Scientist: How does a binder grip an exposed strand edge where greasy side chains sit among acidic ones? That is the problem posed by this NusG domain-containing protein from Demequina.

The target sequence is: MSRHRKASIVATTFAAVALAGCTDAGGLEIMNETDAGIEVNVDGIVDMVEPYGGVIYLDHGCTEGDVTITLADGTNLSVVGPVCPPDRIVVRDGAAALVTPASDG

The starting minibinder, 89 residues long, is: MKFLKIKLNRKRVEIDGKEYMEYKFDVYQYDEDEPEDEIPVQKIIIYSKKLGPSDEELDKIIELGKSIVEENVEKGLFEGKLEEVVINN

The two are predicted to dock like this:
């Protein structure tokens, strides 16, 4: 499981603390920041994410392939995989983006 | 004043031949003056491959769900002070 650093500085305080056994298993998170429901498909797990809601897959690790998202208007979006925690997918303004936490702490 | 209540339900689910524990956080908002008139404002779903959660694992999942709700309040997506979490075993 690789940590991927993008344009953001990574070093969220969590890396420096004894968070062992907390959220350190790396949940795969998809957040819907739109006012309409979306459908997400993560390695064959299909679920609906309500407006401004979220789905988290604990203990999933990196996806095997792309994450696909279907917007309420039928638009299909794809986030090129594998998608690995702690990166999170945020759906906003008709797009899906990978967001890396700023700093790993 | 607006308050929030989380009703947590968990169940085993099978998706594409794989089993998961599904933790569904149904978030309700109510006004202090009308506590019986709860309005659903959010649903958060957490899936875990760990089918037999320990008490510690359950606490962590609850903490994660609460942090997401509080983040969304901070973003202004809805109002309310989280008052309780009702856990259905």
């Amino acid at each position: 499981m690789s940590r991927h650093r993008k344009a953001s500085i990574v070093a969220t305080t969590f890396a420096a603390v004894a968070l062992a056994g907390c959220t350190d298993a790396g949940g795969l998170e998809i957040m819907n920041e739109t006012d309409a429901g979306i459908e997400v498909n993560v390695d064959g797990i299909v679920d609906m994410v309500e407006p401004y809601g979220g789905v988290i897959y604990l203990d999933h690790g990196c996806t095997e392939g792309d994450v696909t998202i279907t917007l309420a208007d039928g638009t299909n979006l794809s986030v090129v995989g594998p998608v690995c925690p702690p990166d999170r997918i945020v759906v906003r303004d008709g797009a899906a983006a990978l967001v890396t936490p700023a700093s790993d702490g | 004043m607006k308050f929030l209540k989380i009703k947590l339900n968990r169940k085993r689910v099978e998706i594409d031949g794989k089993e998961y524990m599904e933790y569904k956080f149904d978030v309700y908002q109510y006004d202090e003056d009308e506590p019986e008139d709860e309005i659903p404002v959010q649903k958060i779903i957490i899936y875990s491959k760990k089918l037999g959660p320990s008490d510690e694992e359950l606490d962590k999942i609850i903490e994660l769900g609460k942090s997401i709700v509080e983040e969304n309040v901070e973003k202004g997506l809805f109002e309310g002070k989280l008052e309780e979490v009702v856990i259905n075993n």

Colleague: Every structure and binding outcome here is computed rather than measured. The binder's third strand pairs with the target backbone at Gly54, Ile56 and Leu58, while its helix lies against target Met31, Ile56 and Leu58.

Scientist: Is binding lost with the binder substitutions p.Glu63Lys and p.Leu77Lys?

Colleague: No, it's predicted to be preserved. Helix position 63 has no steady partner either way. Loop position 77 trades packing against target Tyr52 for a salt bridge with target Glu33, perhaps an even exchange. The starting design stays.

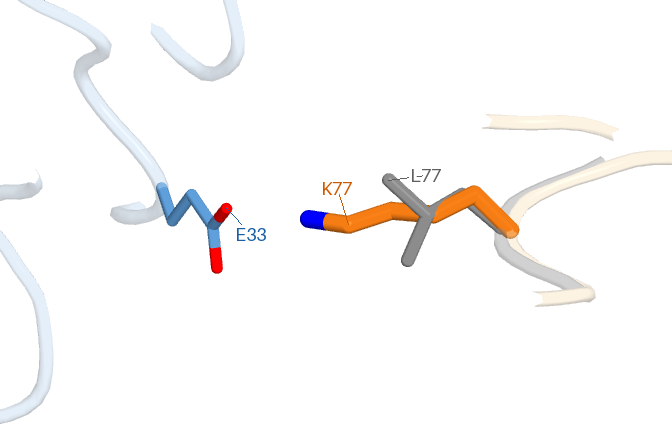
The p.Leu77Lys site near target Glu33, with the old binder overlaid on the new pose, the old side chain gray, the new one orange and the target blue. Here and below, any dashes link polar atoms that lie close in one sampled model; the text counts only contacts that most of the models share.

Scientist: Predict the consequence of p.Arg10Lys, p.Leu51Lys and p.Leu77Lys for target engagement.

Colleague: Probably no change, so none is kept. Binder positions 10 and 51 make no lasting contact, and Lys77 repeats its trade. Binder Gln42 also loses its hydrogen bond to the backbone of target Tyr52.

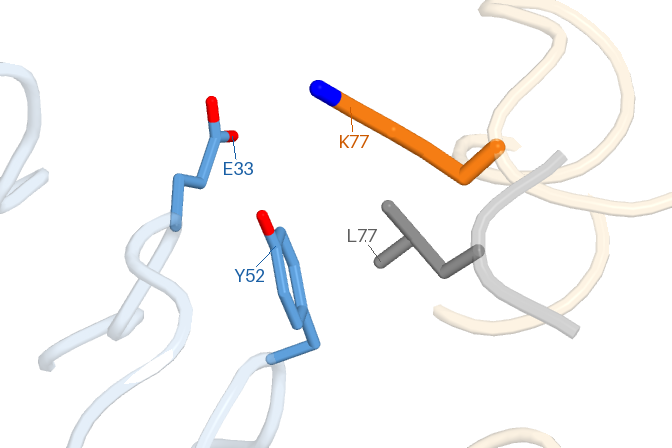
The p.Leu77Lys site with target Glu33 and Tyr52.

Scientist: Where does the variant with p.Asp16His, p.Gln42Glu and p.Asn72Leu land relative to the best design so far?

Colleague: Below it in the predictions, and it's dropped. Binder Asp16 only grazes the target, but Gln42 and Asn72 both hydrogen-bond to the backbone of target Tyr52. Replacing those donors may hurt, though the variant can't be placed reliably enough to tell.

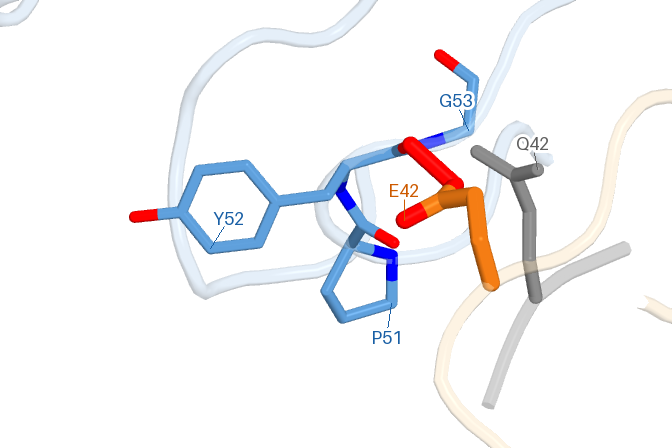
The p.Gln42Glu site with target Pro51, Tyr52 and Gly53.

Scientist: Do p.Lys43Tyr and p.Lys60Thr leave affinity intact?

Colleague: No, predicted affinity drops, so neither stays. On the third strand, Tyr43 gains a backbone hydrogen bond with target Gly54 but loses lysine's salt bridge to target Glu50. Helix position 60 leaves target Cys22, the binder shifts, and its Gln42 and Leu77 lose contacts with target Tyr52.

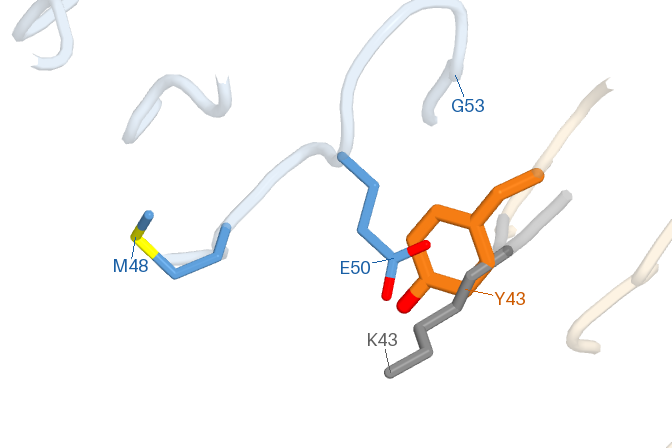
The p.Lys43Tyr site with target Met48, Glu50 and Gly53.

Scientist: Evaluate p.Lys60Leu against the best design so far.

Colleague: It probably matches it, and isn't kept. The binder shifts and again lets go of target Cys22, which suggests that this contact is dispensable.

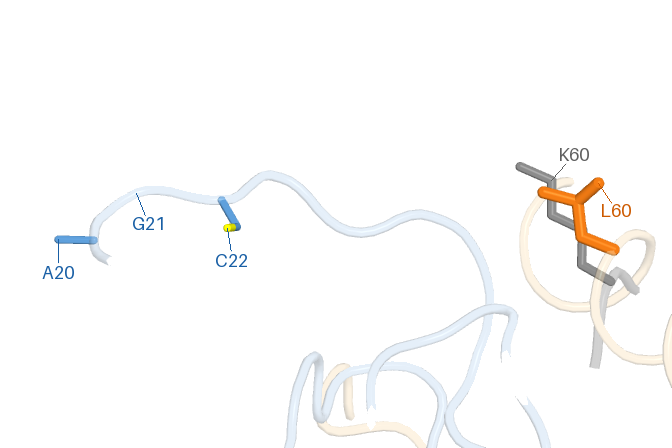
The p.Lys60Leu site with target Ala20, Gly21 and Cys22.

Scientist: Is binding lost with p.Gln42His and p.Asn72Tyr?

Colleague: No, modelled binding holds level. Binder His42 keeps the bond to the backbone of target Tyr52 and adds packing there and at target Gly53. Binder Tyr72 exchanges its hydrogen bond for contact with target Met31. Gains and losses may cancel, and the starting design stays.

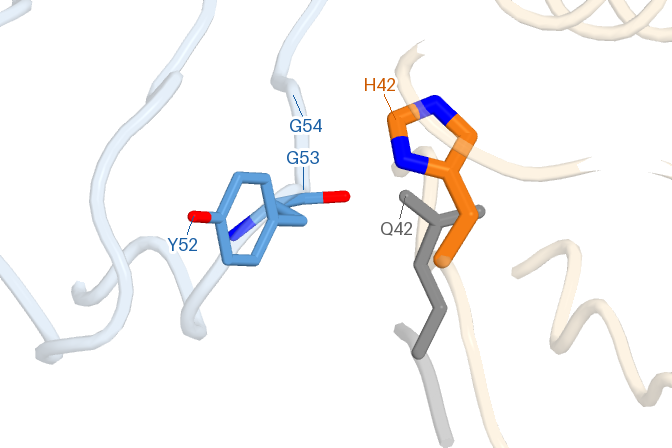
The p.Gln42His site with target Tyr52, Gly53 and Gly54.

Scientist: Predict what p.Asn72Phe does to engagement.

Colleague: Probably much stronger engagement, making this the best design so far. The helix gives up a hydrogen bond, but the ring nestles against target Met31, Glu33 and Tyr52. The pose adjusts, and binder Leu77 reaches target Glu33 too. Covering this partly nonpolar patch plausibly outweighs the lost bond.

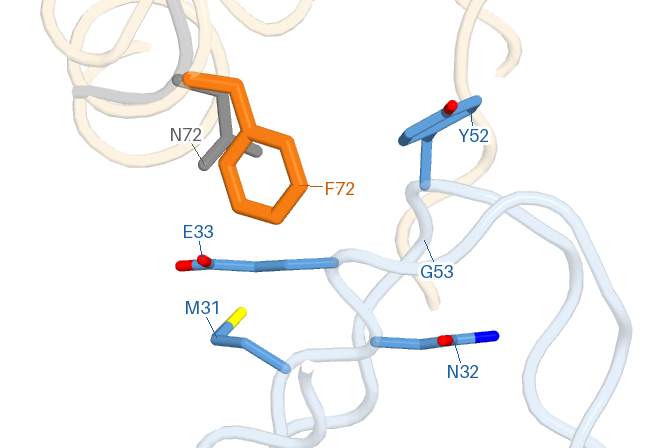
The p.Asn72Phe site with target Met31, Glu33 and Tyr52, the old binder overlaid on the new pose.

Scientist: Where does p.Phe72Met land relative to that design?

Colleague: Far below it, as modelled, so Phe72 stays. Methionine only brushes target Met31 and Tyr52. In the shifted pose, binder Ile68 leaves target Met31 and binder Leu77 leaves target Glu33. Being hydrophobic is apparently not enough here.

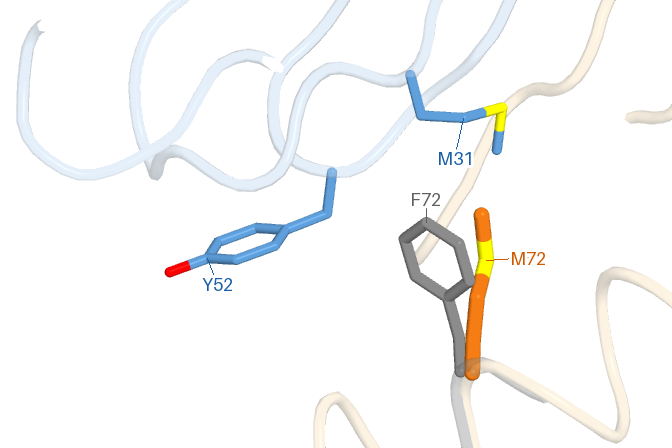
The p.Phe72Met site with target Met31 and Tyr52, the old binder overlaid on the new pose.

Scientist: Do p.Lys43Gln and p.Tyr47Lys leave affinity intact?

Colleague: Predicted affinity actually increases, and both carry forward. On the third strand, Lys47 replaces tyrosine's hydrogen bond to target Asp47 with a salt bridge, keeping the backbone pairing and its contact with target Tyr57. Binder Gln43 still rests against target Glu50, without a salt bridge. Positive charge may be better placed at 47, but the pose shifts and this step isolates neither substitution.

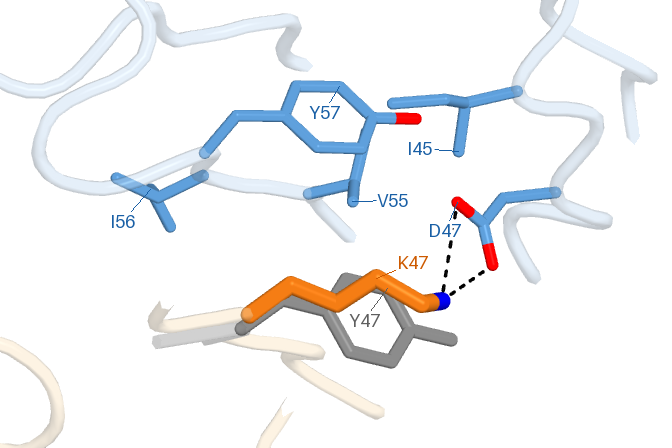
The p.Tyr47Lys site with target Asp47, Val55 and Tyr57.

Scientist: Evaluate p.Gln42Thr with p.Ile46Arg.

Colleague: The pair probably underperforms by a wide margin, and is dropped. Binder Thr42 adds bonds to the backbone of target Pro51 and Gly53, but binder Gln43 loses its pairing with target Gly54. Binder Arg46 lies against target Ile56 and Leu58, as isoleucine does. A charge on that greasy surface could be costly, though either substitution may be responsible.

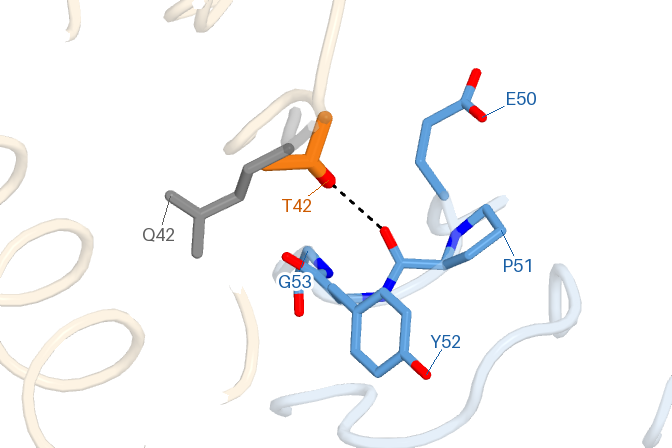
The p.Gln42Thr site with target Pro51, Tyr52 and Gly53.

Scientist: Is binding lost with p.Arg12Ile, p.Asp16Asn and p.Phe78Ile?

Colleague: No, predicted binding improves, and all three are kept. Two binder loop positions acquire steady partners: Asn16 hydrogen-bonds to the backbone of target Gly44, and Ile78 leans on target Tyr52. Position 12, on the first strand, stays unengaged. The extra contacts may help, but the credit can't be divided.

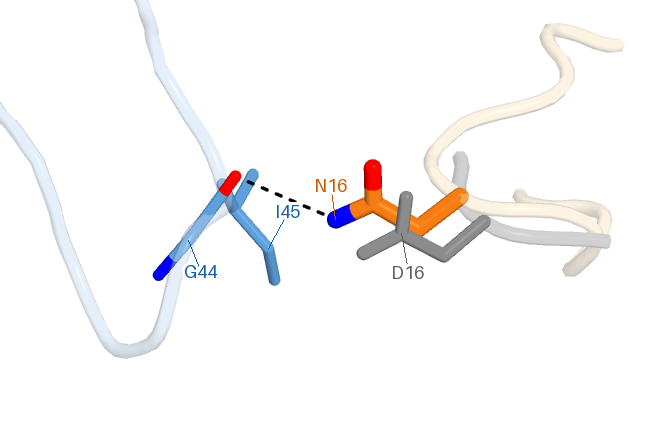
The p.Asp16Asn site with target Gly44 and Ile45.

Scientist: Predict the consequence of p.Glu71Ser.

Colleague: Probably no change in engagement, so Glu71 remains. Serine removes the helix's salt bridge with target Arg88, but also a repulsion from target Glu33. The two effects may balance.

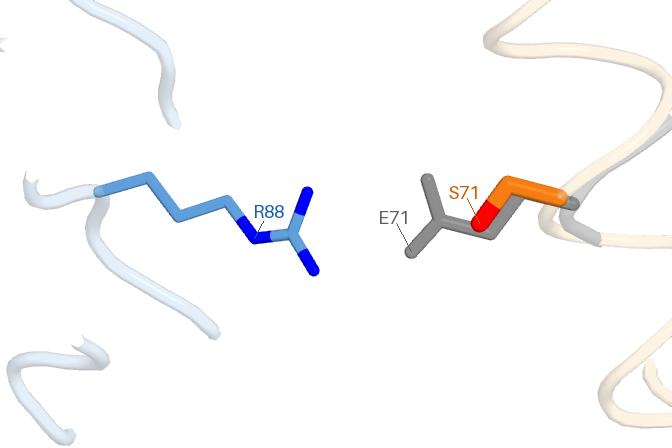
The p.Glu71Ser site with target Arg88.

Scientist: Where does the variant with p.Ile45Lys, p.Ile61Leu and p.Phe72Asn land?

Colleague: Below the best design so far, by prediction, so it's set aside. Binder Lys45 trades packing against target Val55 for a salt bridge with target Asp47 and a bond to the backbone of target Met48. On the helix, Leu61 and Asn72 merely skim target Leu58 and Met31, respectively. The polar gains seem not to repay the lost packing.

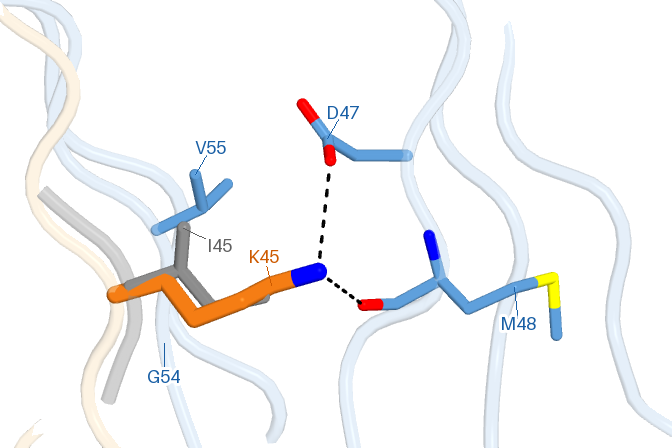
The p.Ile45Lys site with target Asp47, Met48 and Val55.

Scientist: Does affinity survive p.Val41Asn, p.Ile46Val and p.Phe72Ile intact?

Colleague: No, computed affinity falls steeply, and none is kept. Binder position 41 stays peripheral, and Val46 still meets target Ile56 and Leu58. Binder Ile72 keeps target Met31 but loses target Asn32, Glu33 and Tyr52. Reduced coverage might contribute, but this step can't single out a cause.

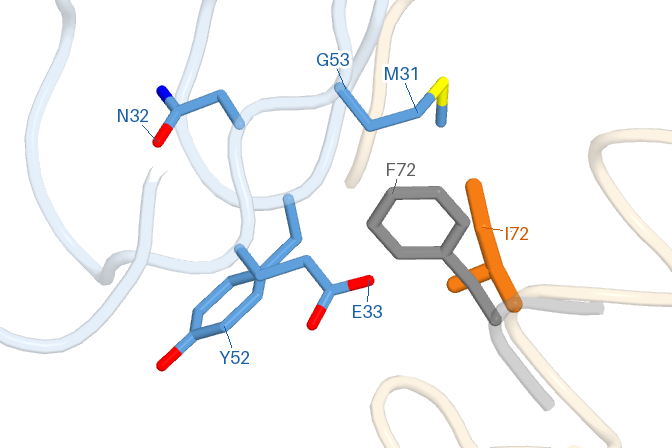
The p.Phe72Ile site with target Met31, Asn32, Glu33 and Tyr52.

Scientist: Evaluate p.Ile46Met with p.Lys60Gln.

Colleague: They probably match the best design so far, which stays. Binder Met46 preserves the nonpolar contact with target Ile56 and Leu58, while Gln60 only brushes the region around target Cys22. The shifted pose adds hydrogen bonds to target Asp59, without evident net benefit.

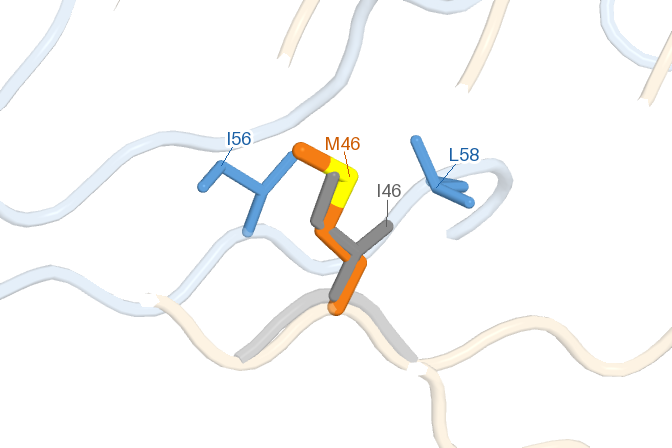
The p.Ile46Met site with target Ile56 and Leu58, the old binder overlaid on the new pose.

Scientist: Is binding lost with p.Gln43Ser?

Colleague: No, it's expected to be preserved, and Gln43 stays. Serine keeps both the contact with target Glu50 and the backbone bond with target Gly54, so a long side chain seems unnecessary.

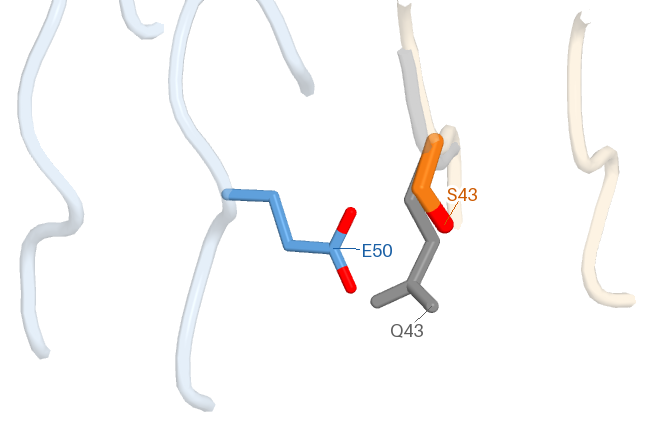
The p.Gln43Ser site with target Glu50.

Scientist: Predict the consequence of p.Phe72Thr.

Colleague: Probably no change in engagement, and Phe72 is retained. Threonine gives up the ring's packing and only grazes target Met31 and Tyr52, while binder Ile44 gains contact with target Gly53. The contacts don't explain why this is tolerated.

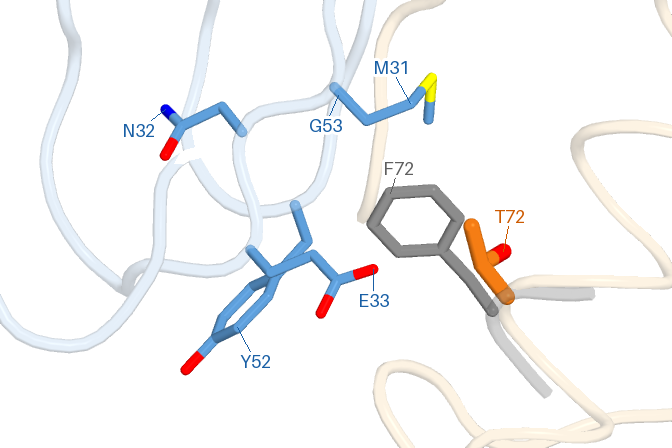
The p.Phe72Thr site with target Met31, Tyr52 and Gly53.

Scientist: Which design is best overall?

Colleague: The one carrying p.Arg12Ile, p.Asp16Asn, p.Lys43Gln, p.Tyr47Lys, p.Asn72Phe and p.Phe78Ile. It ranks far above the start, with a confidently predicted interface.

Its sequence is: MKFLKIKLNRKIVEINGKEYMEYKFDVYQYDEDEPEDEIPVQQIIIKSKKLGPSDEELDKIIELGKSIVEEFVEKGLIEGKLEEVVINN

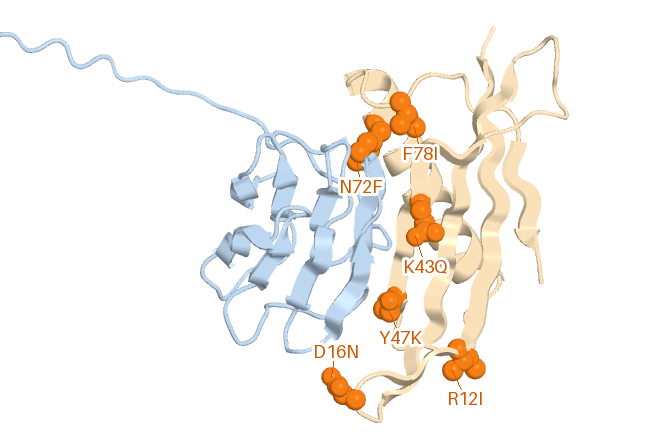
The whole final complex, with the target pale blue, the binder pale orange and side chains that differ from the start as orange spheres.

Scientist: So what does this target want from a binder?

Colleague: The predictions favor a strand paired with the target backbone through binder positions 43, 45 and 47. Nonpolar side chains at binder 45, 46, 61 and 68 cover target Val55, Ile56, Leu58 and Met31. Binder Lys47, facing target Asp47, does well alongside glutamine or serine at 43. Binder Asn16 and Ile78 add loop contacts and are favored as a set with Ile12.

At binder 72, phenylalanine against target Met31 and Tyr52 gives the clearest single predicted gain, although threonine's result means a ring isn't essential in the final design. The contacts of binder 60 and 71 appear dispensable.

The predictions argue against methionine at 72. Less certainly, because other substitutions accompany them, they also disfavor leucine or isoleucine there, tyrosine at 43, and positive charges at 45 or 46, where the binder otherwise meets the target with nonpolar packing.